Student: The target is a cytochrome b5 heme-binding domain-containing protein from Basidiomycota.

Target sequence: MNAVPPEPIAPPKDDPYTLERLKDFNGADPTKPVYVSIKGTVFDVSAKRDTYGPGGSYALLAGKDASVALGKSSLKLEDAIADYSQLGPSEMQTLDQWHGFFTKKYSIVGRVVDMPESVRSN

Starting minibinder: PYDYLELLELLEQLKDKALRARAASGGSSGGGDEKIRFLDLMIEEVREAMEEELEEEEERRRRRRRQ

Folding the sequences together gives this model.
């Protein structure tokens, strides 16, 4: 197997984002990257712009915190929200598995600083 | 450190549960179909990531996988 490997995942950054600012990274502007937040960790999913950008299967999640949607395995608009405090234990396990998957697969570009108080670590 | 197989197994179990719930409701609700579609897409994304990780390992095993 002599295929050229894809570019390495960029080192993680800790830039601050608000939930409102994240909306600018929903894939609608082709000059900007596409971001998804999971448990307040902001991932750069631009490598999968066809999936997360406009018209893609996960476009609902782009530019948002996807914690509830991923924990519940839901593409409903009302579940594309950050307040995952009400997830049950199995839904939290699912969410944590997704966070691990994204951490391995995508670059971390920052964190959401205005997550709901119910899920804030401080 | 990360075990793609754990996530894949969890997603397959969630999909099986969603299929059973749709069948129990008679299939009249569209909400169950969207959850299944979501789970199928996520399963495929996890499998793609597994394939990328296994490419080097597969060089040693490609002769055994002719089927």
């Amino acid at each position: 197997m002599n295929a050229v490997p894809p570019e390495p995942i960029a080192p993680p950054k800790d830039d601050p984002y608000t939930l409102e600012r994240l909306k600018d990274f929903n894939g609608a502007d082709p000059t900007k990257p596409v971001y998804v937040s999971i448990k307040g960790t902001v991932f750069d999913v631009s490598a999968k712009r066809d999936t997360y950008g406009p018209g893609g299967s996960y476009a609902l999640l782009a530019g948002k915190d996807a914690s509830v949607a991923l924990g519940k395995s839901s593409l409903k608009l009302e579940d594309a929200i950050a307040d995952y405090s009400q997830l049950g234990p199995s839904e939290m396990q699912t969410l944590d598995q997704w966070h691990g998957f994204f951490t391995k697969k995508y670059s971390i570009v920052g964190r959401v600083v205005d997550m709901p108080e119910s899920v804030r670590s401080n | 450190p990360y075990d793609y197989l754990e996530l894949l197994e969890l997603l397959e179990q969630l999909k099986d549960k969603a299929l059973r719930a749709r069948a129990a409701s008679g299939g009249s609700s569209g909400g169950g179909d969207e959850k299944i579609r979501f789970l199928d897409l996520m399963i495929e994304e996890v499998r793609e990531a597994m394939e990328e990780e296994l490419e080097e390992e597969e060089e040693r095993r490609r002769r055994r996988r002719r089927q």

Tutor: Nothing here is measured; all structures and binding effects are computed predictions.

Student: What do the binder changes L7R and F38I do to predicted binding?

Tutor: Decline, and a large one. Leu7 originally rests against target Gln97, Trp98 and Phe101, and Phe38 against target Tyr58, Leu61, Ser73 and Leu75. The variant cannot be placed reliably. Arginine's charge may suit that aromatic patch poorly, but either change could be responsible.

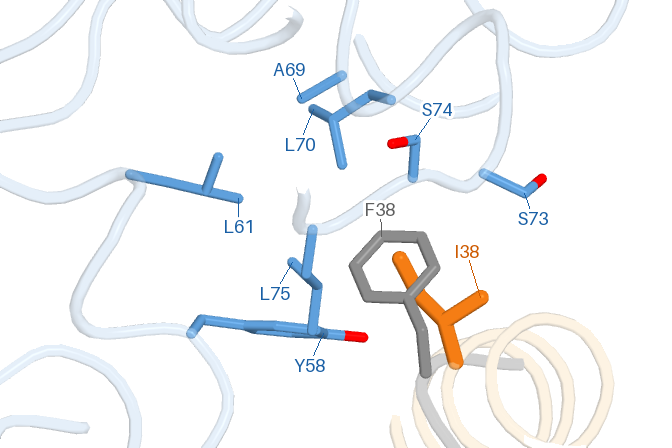
F38I, with the old side chain gray, the new one orange, and target residues including Tyr58 and Leu75 blue. Each close-up shows one of several predicted models, with close polar atoms joined by dashes; a bond that most other predictions lack is treated as absent in the text.

Student: What's the likely effect of A49G?

Tutor: A predicted loss in binding. Ala49 touches target Phe101, whereas the glycine variant has no dependable pose. Removing the methyl group probably costs both packing and helix stability.

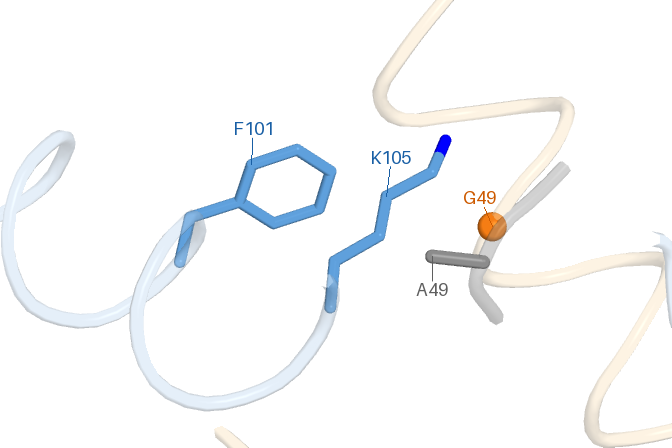
A49G beside target Phe101 and Lys105.

Student: Does F38V improve affinity?

Tutor: Yes, predicted affinity improves greatly, making this the working design. Of phenylalanine's partners, Val38 keeps only target Leu75. Binder Lys35 gains hydrogen bonds to the target backbone at Lys72 and Ser73, and binder Met42 reaches Ser73, though binder Tyr2, Leu41 and Glu45 lose hydrogen bonds. The smaller side chain may let the second helix settle against this stretch.

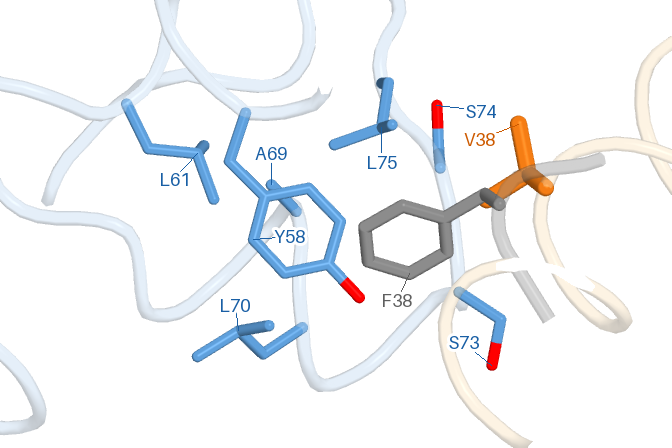
F38V near target Tyr58, Ser73 and Leu75.

Student: How does L7Y compare with the working design?

Tutor: It falls far short in predicted affinity. Leucine's fit against target Gln97, Trp98 and Phe101 gives way to an uncertain pose. Tyrosine may be too bulky and rigid for this first-helix position.

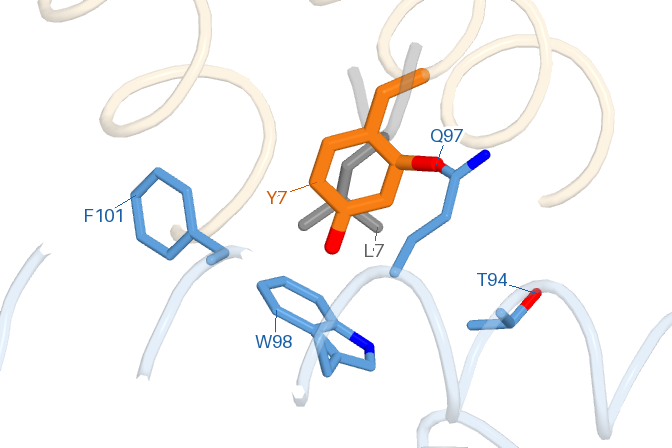
L7Y beside target Gln97, Trp98 and Phe101.

Student: Tell me plainly whether L11S with L41E helps or harms.

Tutor: It harms predicted binding badly. Leu11 touches target Trp98 and Leu41 target Ser57, but their polar replacements yield no trustworthy pose. Lost nonpolar packing is plausible at either site.

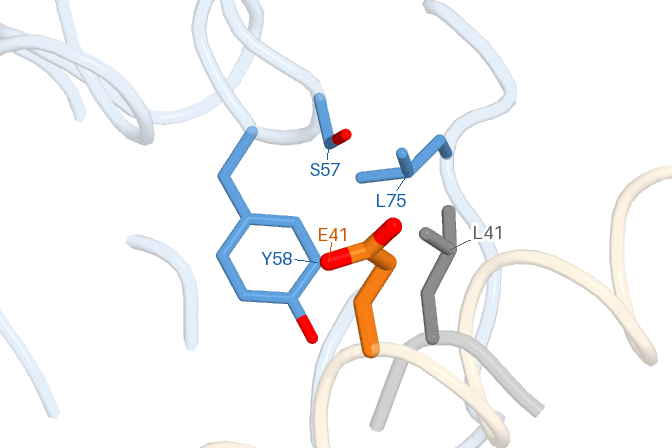
L41E near target Ser57, Tyr58 and Leu75.

Student: Do L39Y, E45G and R62W make it bind better?

Tutor: No, modelled binding stays about the same, so they are dropped. Tyr39 meets target Ser73 as leucine does, Gly45 gives up target Tyr58 and Phe101, and position 62 has no lasting contact either way. Gains elsewhere, including binder Glu48 pairing with target Lys48, may compensate.

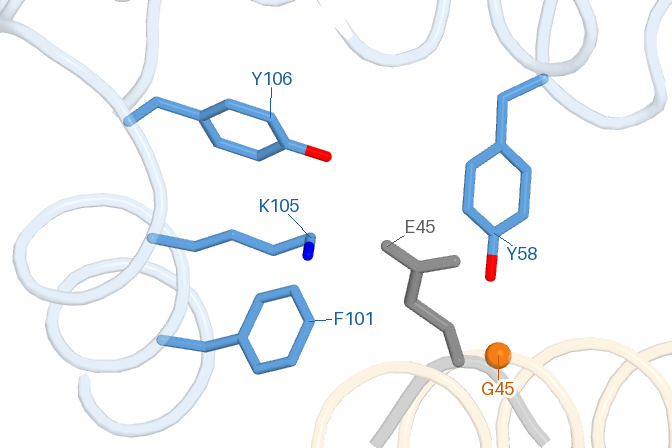
E45G near target Tyr58 and Phe101.

Student: Give me a verdict on the predicted effect of L7M with E45L.

Tutor: Improvement, and both carry forward. Met7 keeps target Gln97 and Trp98 but loses Phe101. Leu45 adds target Trp98 to glutamate's partners, Tyr58 and Phe101, and the backbone of binder Leu41 regains its hydrogen bond to Tyr58. Leucine plausibly suits those rings better than a charge does, though its share of the gain is unknown.

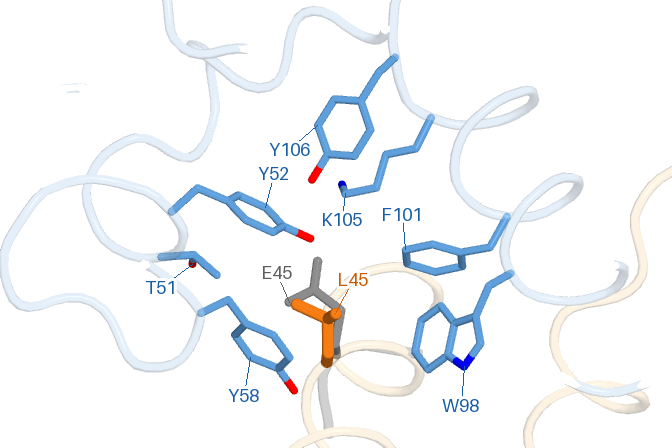
E45L among target Tyr58, Trp98 and Phe101.

Student: What is A49E likely to do?

Tutor: It is expected to weaken binding. Ala49 touches target Phe101 and Lys105. Glutamate forms a salt bridge with that lysine and reaches target Lys48, but leaves Phe101, and the binder shifts. The charge pair apparently cannot make up for alanine's close fit.

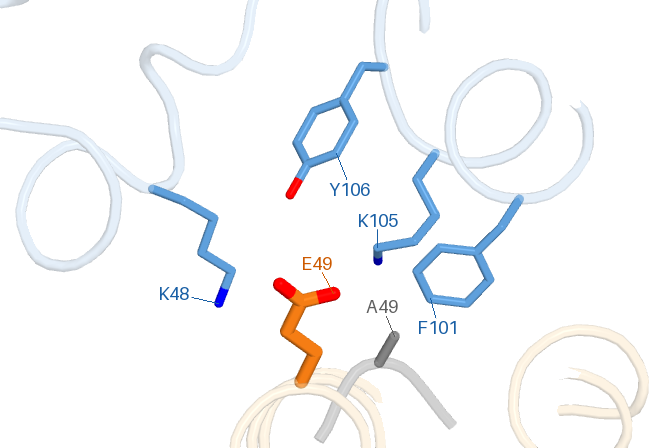
A49E beside target Lys48, Phe101 and Lys105.

Student: Does affinity improve with Y2F, G31D and M42D?

Tutor: Yes, computed affinity rises, and this becomes the working design. In the binder's opening loop, Phe2 keeps target Gly100, Phe101 and Lys104 while losing tyrosine's contacts with Gln97. Asp31 forms a salt bridge with target Lys76, where glycine has no steady partner. Asp42 loses target Ser73, keeps Trp98 and the backbone hydrogen bond to Tyr58, and adds a side-chain bond to that tyrosine. These polar pairings may help, but no change is tested alone.

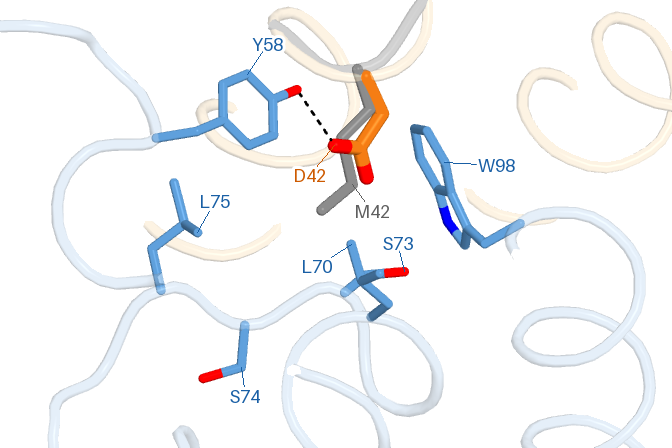
M42D near target Tyr58, Ser73 and Trp98.

Student: How does a design with F2H, L45M and A49W compare?

Tutor: It is predicted to bind far worse. His2 loses phenylalanine's contacts, and Met45 keeps target Tyr58 but not Trp98 or Phe101. Trp49 adds target Tyr106 to alanine's partners, and the binder moves. The large ring may push it out of place, though any of the changes could contribute.

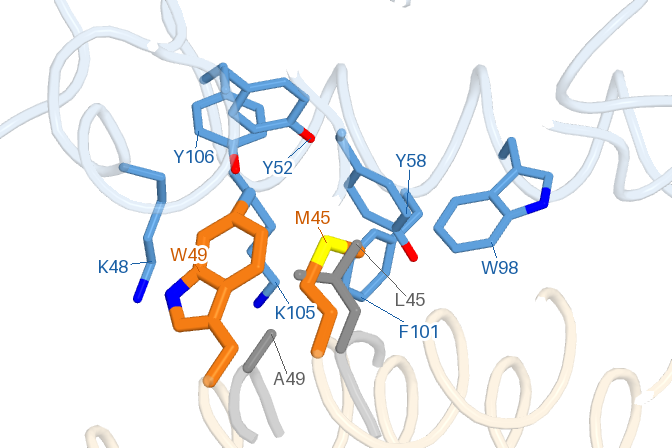
L45M and A49W near target Tyr58, Phe101 and Tyr106.

Student: Does L14N with R64H help or harm?

Tutor: Neither, really, by prediction, so both are left behind. Leu14 only grazes the target, while Asn14 hydrogen-bonds to target Thr94, perhaps merely replacing a bond to water. Position 64 makes no stable contact before or after.

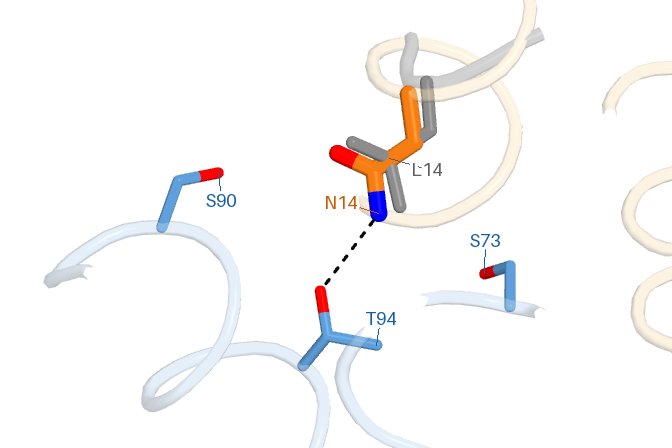
L14N near target Ser73, Ser90 and Thr94.

Student: Is binding better with E6Q and L45I?

Tutor: No, expected binding is about level, and the working design stands. Either residue at 6 just brushes target Gln97. Ile45 keeps target Tyr58 and Phe101 but loses Trp98, and binder Leu41 and Asp42 lose their backbone hydrogen bonds to Tyr58. The contacts don't explain why this costs so little.

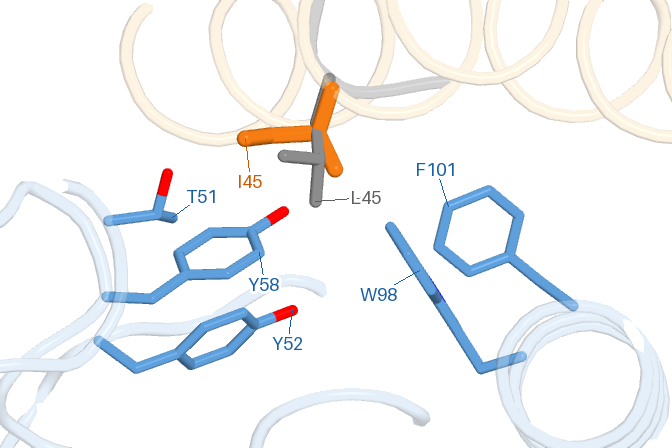
L45I among target Tyr58, Trp98 and Phe101.

Student: What predicted effect do L10M and L45I have?

Tutor: None, so neither is kept. Met10 lies against target Gln93, Thr94 and Gln97 just as leucine does, and the same losses accompany Ile45. Both swaps preserve nonpolar character, which may be why they are tolerated.

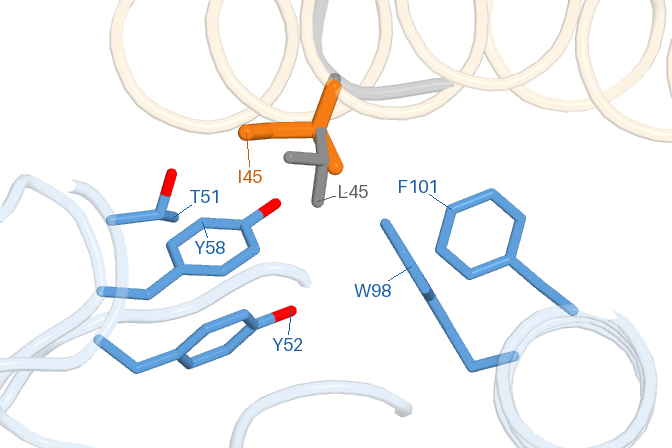
L45I with target Tyr52, Tyr58 and Trp98.

Student: What's the likely result of F2L with E52L?

Tutor: A predicted drop in binding. Leu2 loses the ring's contacts with target Gly100, Phe101 and Lys104, and Leu52 cannot make glutamate's salt bridges to target Lys48 and Lys105. Binder Glu48 picks up Lys48, apparently without making up the difference. Either loss could matter.

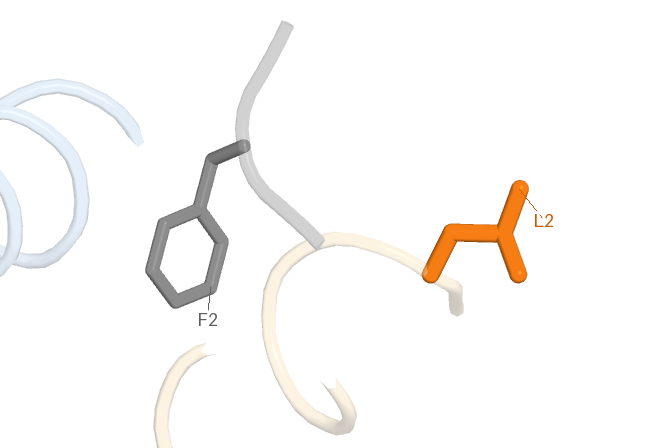
F2L, with the old binder laid onto the new pose and no target residue near enough to draw.

Student: Plainly, does L45F help or hurt?

Tutor: Neither, in the prediction, so leucine stays. Phe45 keeps target Tyr58, Trp98 and Phe101 and adds Thr51 and Tyr52, but binder Leu41 and Asp42 lose their backbone bonds to Tyr58. Broader contact need not mean a better design.

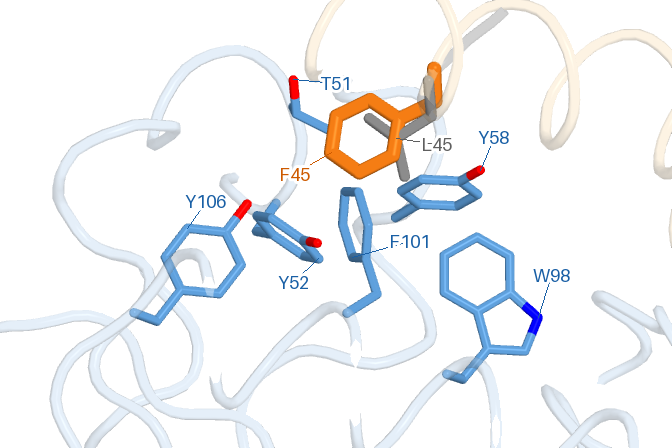
L45F among target Thr51, Tyr52, Tyr58, Trp98 and Phe101.

Student: Do E6R, K35R and D42N strengthen binding?

Tutor: No, predicted binding holds about steady, and they are set aside. Arg6 loses a faint touch on target Gln97. Arg35 preserves the bond to the backbone of target Lys72, and Asn42 keeps aspartate's contacts with target Tyr58 and Trp98. Hydrogen bonding may matter more than charge at 42.

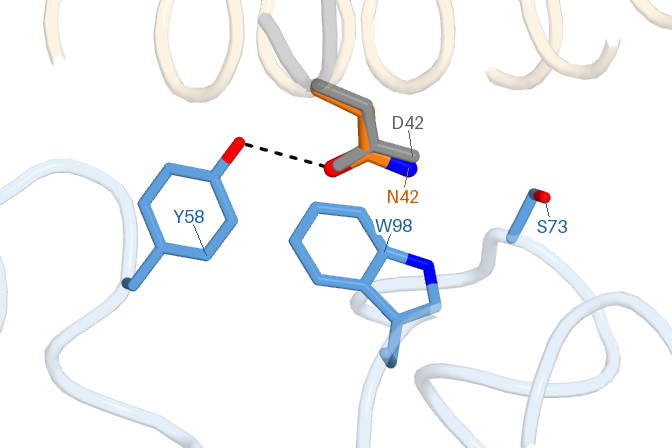
D42N beside target Tyr58, Ser73 and Trp98.

Student: Which design is best overall?

Tutor: The one carrying Y2F, L7M, G31D, F38V, M42D and E45L. It is predicted to bind far better than the start, with a confidently modelled interface.

Final sequence: PFDYLEMLELLEQLKDKALRARAASGGSSGDGDEKIRVLDLDIELVREAMEEELEEEEERRRRRRRQ

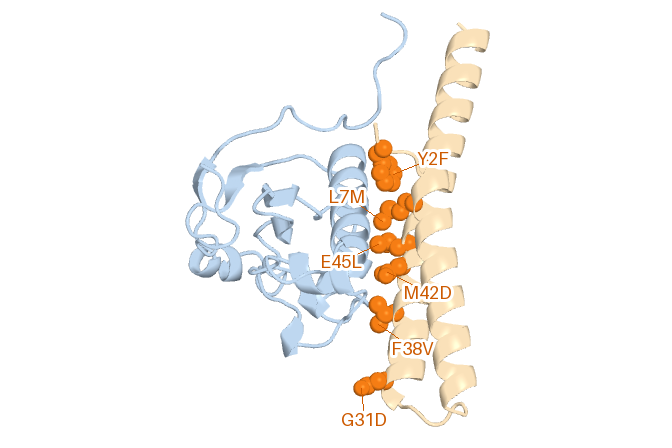
The final complex, with the target pale blue, the binder pale orange and the changed side chains as orange spheres.

Student: What does this target want from a binder?

Tutor: The predictions favor nonpolar cover for target Trp98 and Phe101, supplied by binder Met7, Leu45 and Val46, with rings at 2 and 4 against target Phe101 and Lys104. Position 45 accepts leucine, isoleucine or phenylalanine. Size seems more critical elsewhere: valine at 38, beside target Leu75, is the only gain traced to a single change, and alanine fares best at 49.

Around that core, the favored design has a hydrogen-bonding residue at 42 for target Tyr58, a basic one at 35 for the backbone of target Lys72, and acids at 31, 52 and 53 facing target lysines.

The predictions argue against tyrosine at 7 and glycine or glutamate at 49. Arginine at 7, tryptophan at 49, polar residues at 11 and 41, and giving up the ring at 2 or the acid at 52 are also suspect, as is histidine at 2, though each appears only alongside other changes.